# A nanobody against holo-[acyl-carrier-protein] synthase

The target was holo-[acyl-carrier-protein] synthase from Thiotrichales: MIIGIGVDIAKVSRFEKVLERHGERFVERILHPNEQNRYQTHGQPLSFFAKRYAAKEALSKALGTGIAKGVNFNEIEVRQDENGRPFLVLHESTLEVANKLGVKNLFLSLSDEQEYAIANVVLEG

The starting nanobody, numbered sequentially rather than by an antibody scheme: QVQLVESGGGLVQAGGSLRLSCAASGFTFYPPETYWYRQAPGKEREWVAAINWNGRQIEYADSVKGRFTISRDNAKNTVYLQMNSLKPEDTAVYYCYVFYREEYWGQGTQVTVSA

This is the structural model for those sequences.
Amino acid sequence: MIIGIGVDIAKVSRFEKVLERHGERFVERILHPNEQNRYQTHGQPLSFFAKRYAAKEALSKALGTGIAKGVNFNEIEVRQDENGRPFLVLHESTLEVANKLGVKNLFLSLSDEQEYAIANVVLEG
Amino acid sequence: QVQLVESGGGLVQAGGSLRLSCAASGFTFYPPETYWYRQAPGKEREWVAAINWNGRQIEYADSVKGRFTISRDNAKNTVYLQMNSLKPEDTAVYYCYVFYREEYWGQGTQVTVSA
């Protein structure tokens, strides 16, 4: 049974100033530590960041909480499977929120075009 | 209509204290991160402190550690900066800042610390 759906679109250029201004502090607040390591070595860090931001926002909308009430940006990890497909891993209090809502499966789809990143999340119980 | 409004600035003698407030409105969800910045005359804005939405992830610039305390009251959607042991070099316009899909800055509040 579908518990929730979330979509988010992020304009990639909007992250340029915040990443320049705040640098590593902003990255640490948004990205999970495993994502931070990938960000540091990524050839297109701005697009990488925008896709993760959109994914985490989409998840928070699917949960119905936003980034609040136990749901934190850096507790939501976008990981890749052996085929390169992205999927979500939840940690700490964010995982506890999802479990309390009866979430058993999370589905993620990411797409980007030069100016935009889009993420879709479906939660199944 | 996202809006950030700072208050609590003023003139104080060195060694004194001030408490700044940043009231936020117009967000669909609570802002995940709130930052304090300051800008002295003729200088670039510099980061001062940060707090996440639940108050459990807090950081300070080295120049203010031990003297400044950031906190929040989610019932009032307000973030505070308690400034103790103020020094003349703390003189600046203090801004609150939120990134939520794009940048939002408050209008700023002047803090002046006289010798």

All structures and outcomes here were computed, not measured, and real binding may differ.

## CDR1 and CDR2

The first mutant combined Tyr35→Leu in CDR1 with Trp53→Asn in CDR2, which rendered the binder stickier toward the target in the prediction. Tyr35 had rested on the target's His22, whereas leucine only grazed its Arg25. Trp53 had lain along the target's Ala68–Asn72 loop, hydrogen-bonding to Asn72. Asparagine kept that bond and added others, from its side chain to the backbone of Gly70 and Val71 and from its own backbone to Asn72.

A small amide suits exposed loop backbone, although either substitution could have contributed. This mutant became the template, the best design so far.

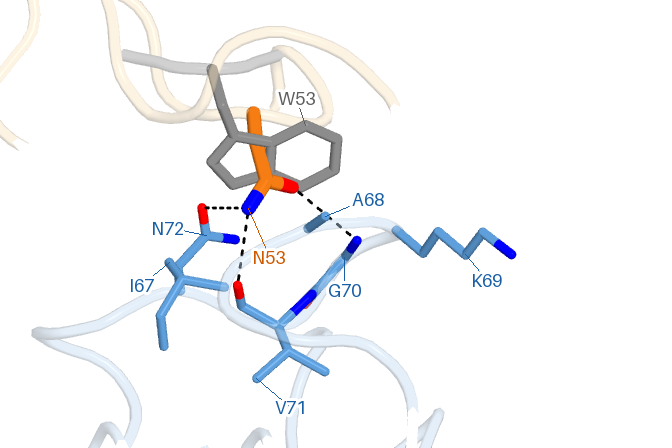
Trp53→Asn beside target residues Ile67–Asn72, with the old side chain gray, the new one orange and the target's residues blue. In every panel, a dashed line is a polar contact in that particular model; the text goes by what most predictions agree on, which may be fewer bonds.

## CDR3 and its partners

The variant with Leu35→Val and, in CDR3, Tyr100→Arg showed improved predicted binding. Valine had no lasting contact with the target. Tyr100 had hydrogen-bonded to the target's Glu57 and leaned on Ile67 and Phe73; arginine gave up Phe73 but formed a salt bridge with Glu57. Its long stem and charged tip plausibly suited this partly greasy, partly acidic patch. Both substitutions entered the template, their effects unseparated.

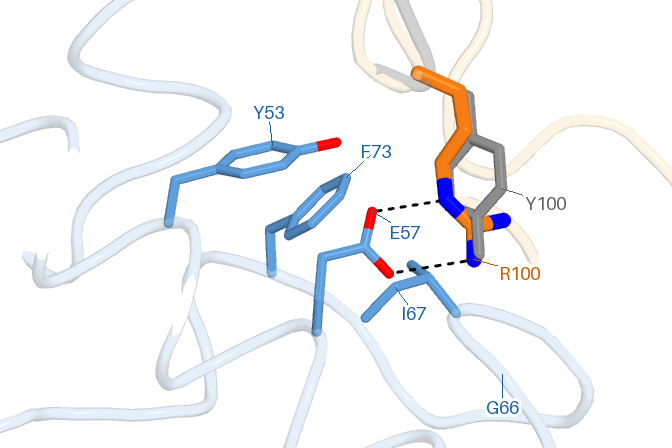
Tyr100→Arg with the target's Glu57, Ile67 and Phe73.

Once Glu59→Trp in CDR2 and Glu103→Ile in CDR3 were introduced, the modelled interaction weakened sharply, and the binder could not be placed reliably. Glu59 had formed a salt bridge with the target's Arg25, and Glu103 with its Arg21, while also touching Val18 and hydrogen-bonding to His22. Hydrophobic replacements probably left those arginines without partners. The template stayed as it was.

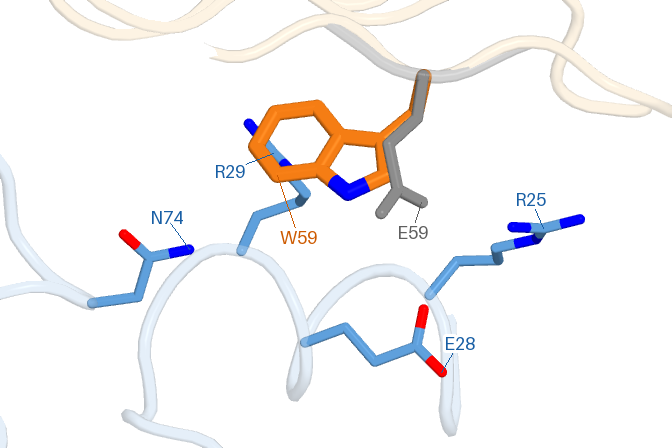
Glu59→Trp, laid onto the template's pose, near the target's Arg25, Glu28 and Arg29.

Where Arg101→Thr was made in CDR3, predicted affinity slipped. Arginine had bridged two target acids, Asp8 and Glu57. Threonine kept a backbone hydrogen bond to the target's Tyr53 and touched Arg14, but being short and neutral it could replace neither salt bridge. Arg101 was retained.

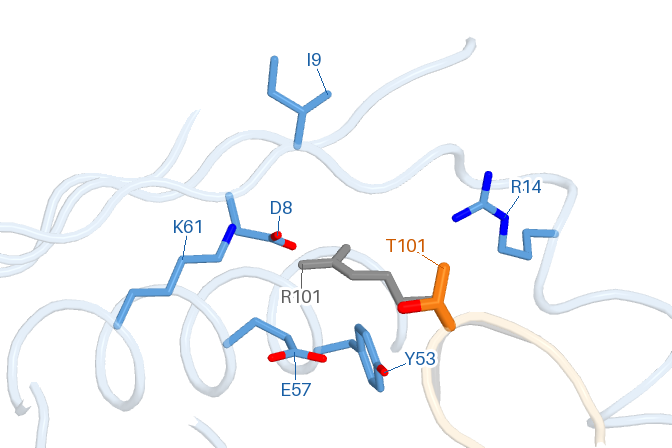
Arg101→Thr with the target's Asp8, Arg14, Tyr53 and Glu57.

## CDR2 and the neighboring loops

Pairing Asn53→Tyr with Arg101→Gly rendered the modelled binder far less sticky. Tyrosine lay against the target's Lys69 and Gly70 without any of asparagine's hydrogen bonds, and glycine kept only the backbone bond to the target's Tyr53. Two polar anchors had gone together, so the loss could not be assigned to either, and neither substitution was kept.

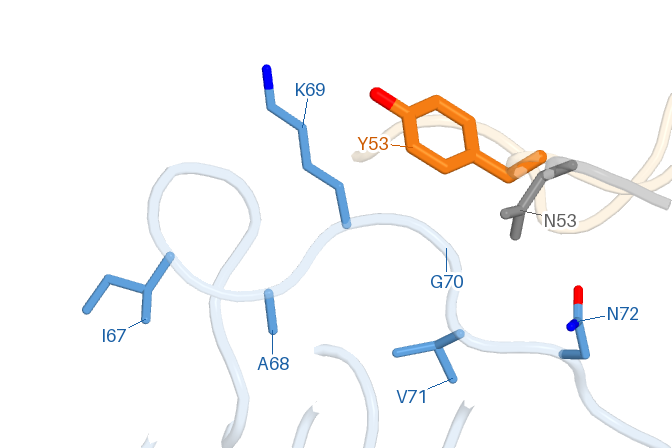
Asn53→Tyr against the target's Ile67–Asn72 loop.

The variant carrying Asn52→Leu in CDR2 and Phe99→Met in CDR3 showed greatly reduced predicted binding, with no trustworthy arrangement of the complex. Asn52 had touched the target's Asn72, while Phe99 had nestled among its Phe15, Val18, Phe26 and Tyr53. Flexible methionine may fill that aromatic pocket less well than a flat ring, though the leucine could also have been responsible. The template was unchanged.

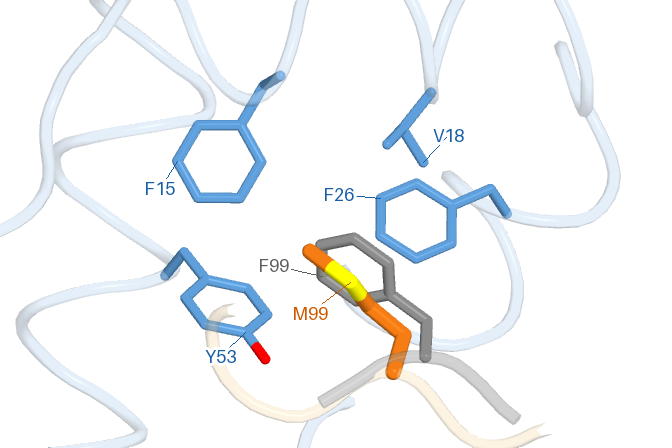
Phe99→Met among the target's Phe15, Val18, Phe26 and Tyr53.

Once Tyr30→Phe and Glu33→Val were introduced in CDR1, the computed interaction weakened severely and the binder's position became uncertain. Tyr30 had touched the target's Ala68 and hydrogen-bonded to the backbone of Lys69, and Glu33 had formed a salt bridge with the target's Arg29. The new side chains could make neither polar link, but which mattered was unresolved. Both were discarded.

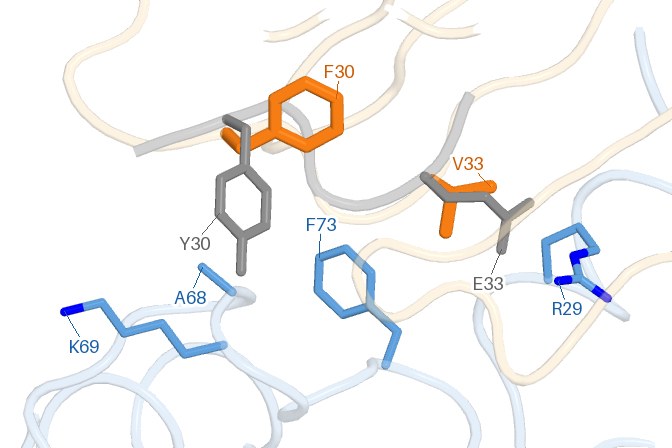
Glu33→Val and Tyr30→Phe, laid onto the template's pose, near the target's Arg29, Ala68 and Lys69.

Where Tyr30→Phe was made alongside Asn54→Arg in CDR2, predicted affinity fell steeply, again without a dependable model of the complex. Asn54 had sat against the target's Gly70, hydrogen-bonding to Asn72 and Ser93, and arginine may have been too long for that niche. Phe30 was common to this mutant and the previous one but was never tested alone. The template stood.

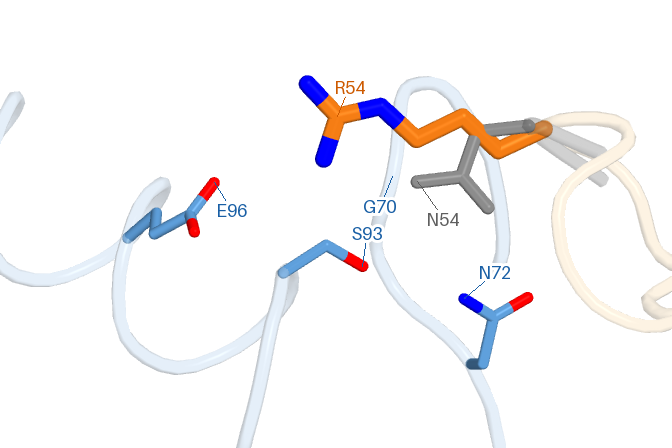
Asn54→Arg near the target's Gly70, Asn72, Ser93 and Glu96.

Asn53→Arg by itself rendered the binder much less sticky in the prediction, and no convincing placement emerged. Arginine has plenty of hydrogen-bond donors, but they sit at the end of a long chain. The target's Gly70–Asn72 stretch seemed to need a partner at close range, and Asn53 stayed.

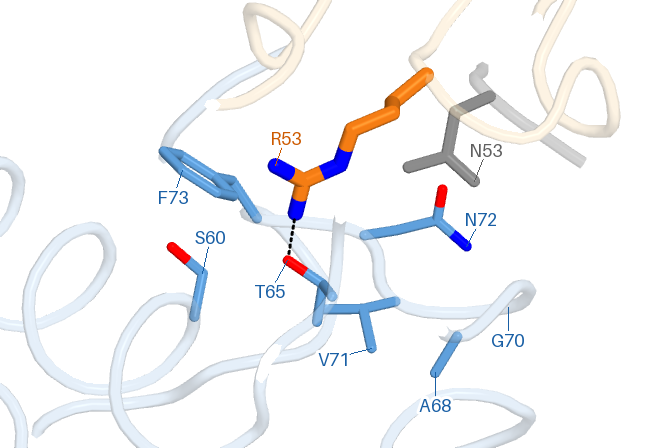
Asn53→Arg with the target's Ala68, Gly70, Val71 and Asn72.

The Asn53→Trp variant, which restored the starting residue, showed greatly reduced predicted binding, and how it would sit was unclear. A bulky ring presumably could not reproduce asparagine's close hydrogen bonds to the target loop. It was set aside, but this isolated reversal suggested that asparagine had contributed to the first mutant's gain.

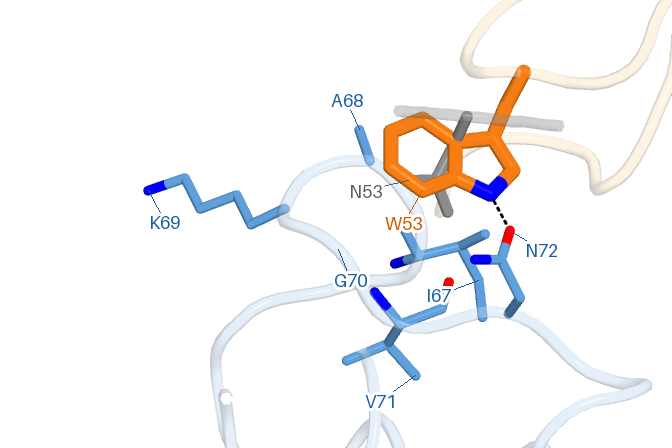
Asn53→Trp beside the target's Ile67–Asn72 loop.

## The aromatic pocket

Once Phe99→Gln was introduced alone, the modelled interaction weakened drastically, leaving no credible docked structure. A polar amide gives up favorable contacts with water on burial, and the target's Phe15, Val18 and Phe26 offer little in return. Together with the methionine mutant, this pointed to a preference for a hydrophobic ring, and Phe99 remained.

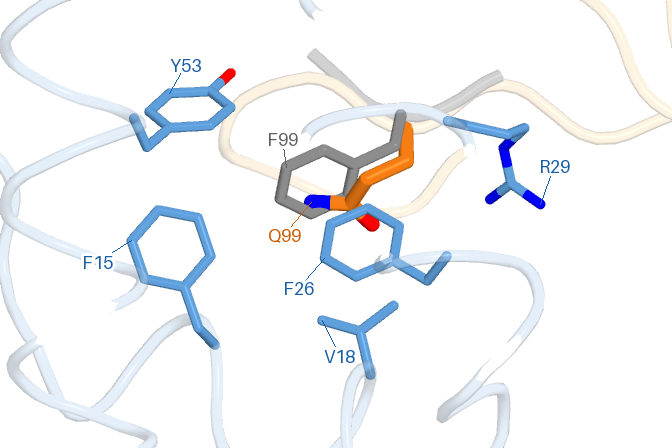
Phe99→Gln with the target's Phe15, Val18, Phe26 and Tyr53.

## Around the target's Gly64–Asn72 loop

Where Tyr30→Gly was made, predicted affinity climbed. Glycine lost the hydrogen bond to the target's Lys69 and only brushed Ala68. Nearby, the binder's Phe29 left Ala68 and Lys69 and picked up Gly66, while its Arg100 gained contact with the target's Phe73.

Removing the ring may have let CDR1 settle differently, although the contacts did not fully explain the gain. The tyrosine's hydrogen bond was evidently dispensable, so its loss alone was a poor explanation for the Phe30 mutants. Gly30 joined the template.

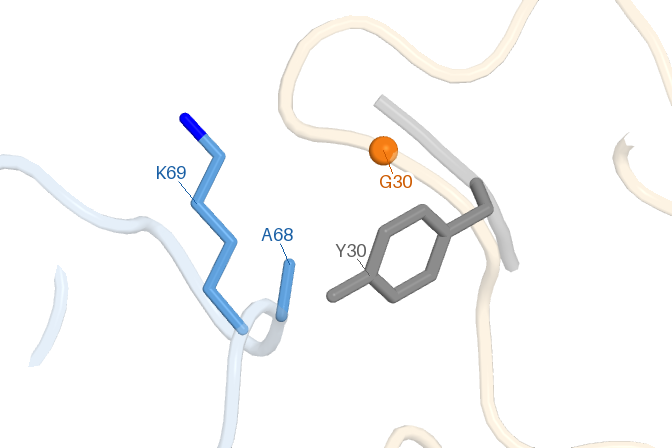
Tyr30→Gly next to the target's Ala68 and Lys69.

Phe29→Trp with Arg100→Lys rendered the binder less sticky, according to the prediction. The larger ring lay on the target's Ala68 and Lys69 instead of Thr65 and Gly66. Lysine, though still positive, lost arginine's salt bridge to the target's Glu57 and its contacts with Ile67 and Phe73, and the binder's Arg101 lost Glu57 too. Charge alone may not suffice at position 100, but the tryptophan clouded that inference. Neither was adopted.

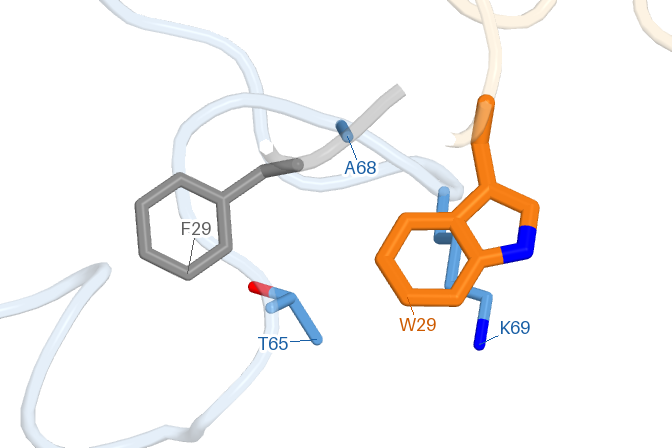
Phe29→Trp, with the old binder laid onto the new pose, near the target's Thr65, Ala68 and Lys69.

The Asn53→Trp variant of the Gly30 template showed much poorer predicted binding. This time the ring could be placed, lying along the target loop and hydrogen-bonding to Val71 and Asn72. However, the bond to Gly70 and one of the links to Asn72 disappeared, and the binder's Ala50 and Gln57 lost the target's Arg29. Broader coverage apparently did not repay the disturbance to CDR2, so asparagine stayed.

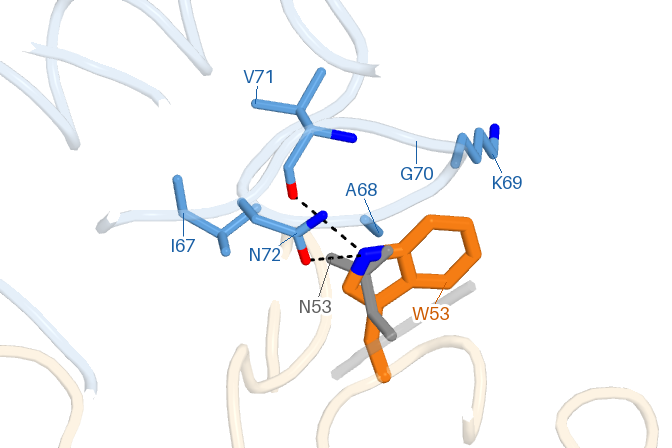
Asn53→Trp in the Gly30 template, with the target's Ile67–Asn72 loop.

## Charged contacts of CDR2 and CDR3

Once Asn54→Met and Glu103→Lys were introduced, the predicted interaction weakened greatly, and the model could not settle on a complex. Methionine removed the amide that had hydrogen-bonded to the target's Ser93. Lysine put a positive charge where glutamate had paired with the target's Arg21, making repulsion a plausible but unisolated cause. The template kept both original residues.

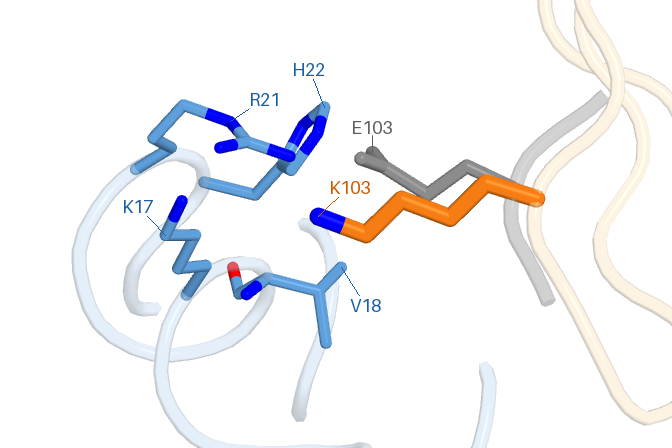
Glu103→Lys, laid onto the template's pose, near the target's Val18, Arg21 and His22.

Where Phe29→Asn and Arg100→His were made, computed affinity slipped. Asparagine touched the target's Lys69 rather than covering Thr65 and Gly66. Histidine still reached the target's Phe73, but lost Ile67 and offered Glu57 only a hydrogen bond, as expected of a shorter, mostly neutral side chain. Either change could have accounted for the decline, and neither was carried forward.

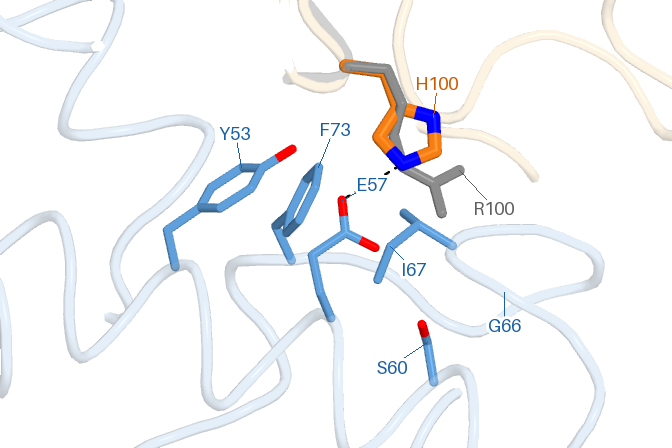
Arg100→His with the target's Glu57, Ile67 and Phe73.

Arg101→Ile rendered the modelled binder less sticky. Like threonine, isoleucine touched the target's Arg14 and kept the backbone bond to Tyr53, but lost the salt bridges to Asp8 and Glu57; a hydrogen bond to the Ile9 backbone also went. Those links seemed to outweigh arginine's proximity to the target's positive Arg14 and Lys61, and Arg101 remained.

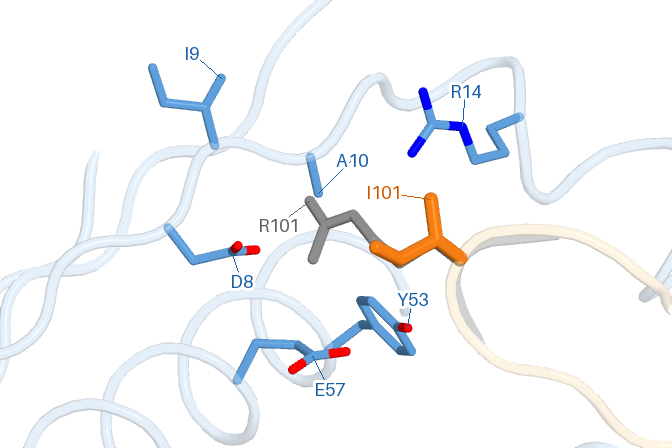
Arg101→Ile with the target's Asp8, Ile9, Arg14 and Glu57.

The variant combining Asn53→Trp with Arg56→Lys in CDR2 showed greatly reduced predicted binding. Tryptophan kept a hydrogen bond to the target's Asn72 but none to the Gly70 or Val71 backbone. Arg56 had touched the target's Ser93 and paired with Glu96, whereas lysine found no stable partner. Because tryptophan alone had already been very costly, lysine's share was unknown. The template was retained.

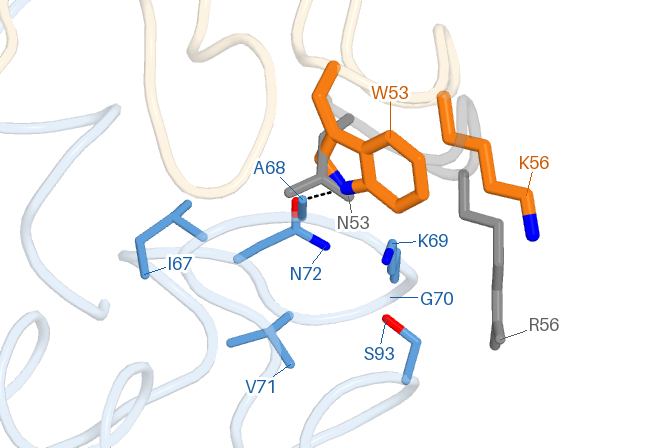
Asn53→Trp and Arg56→Lys with the target's Ile67–Asn72 loop and Ser93.

## The whole interface

The best design was the Gly30 template, carrying Tyr30→Gly, Tyr35→Val, Trp53→Asn and Tyr100→Arg. It was predicted to bind far better than the starting nanobody, with a confidently modelled interface.

Its sequence was: QVQLVESGGGLVQAGGSLRLSCAASGFTFGPPETVWYRQAPGKEREWVAAINNNGRQIEYADSVKGRFTISRDNAKNTVYLQMNSLKPEDTAVYYCYVFRREEYWGQGTQVTVSA

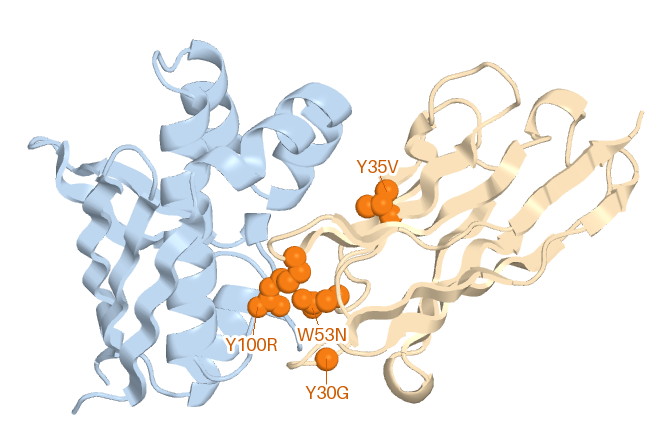
The final complex, with the target pale blue, the binder pale orange and side chains that differ from the start shown as orange spheres.

Single substitutions gave the clearest lessons. The predictions favored a compact asparagine at binder position 53 to hydrogen-bond with the target's Gly70–Asn72 stretch, phenylalanine at 99 for the hydrophobic pocket, and arginine at 101 to bridge the target's Asp8 and Glu57. They also preferred glycine to tyrosine at binder position 30.

Paired substitutions gave softer support to the binder's Arg100, facing the target's Glu57, and to its Glu33, Glu59 and Glu103, facing the target's Arg29, Arg25 and Arg21. The same held for the binder's Phe29 and Asn54, while position 35 appeared to need no target contact. Overall, the predictions favored avoiding long or bulky side chains at 53, a polar residue at 99, and the removal or reversal of charges that pair with the target.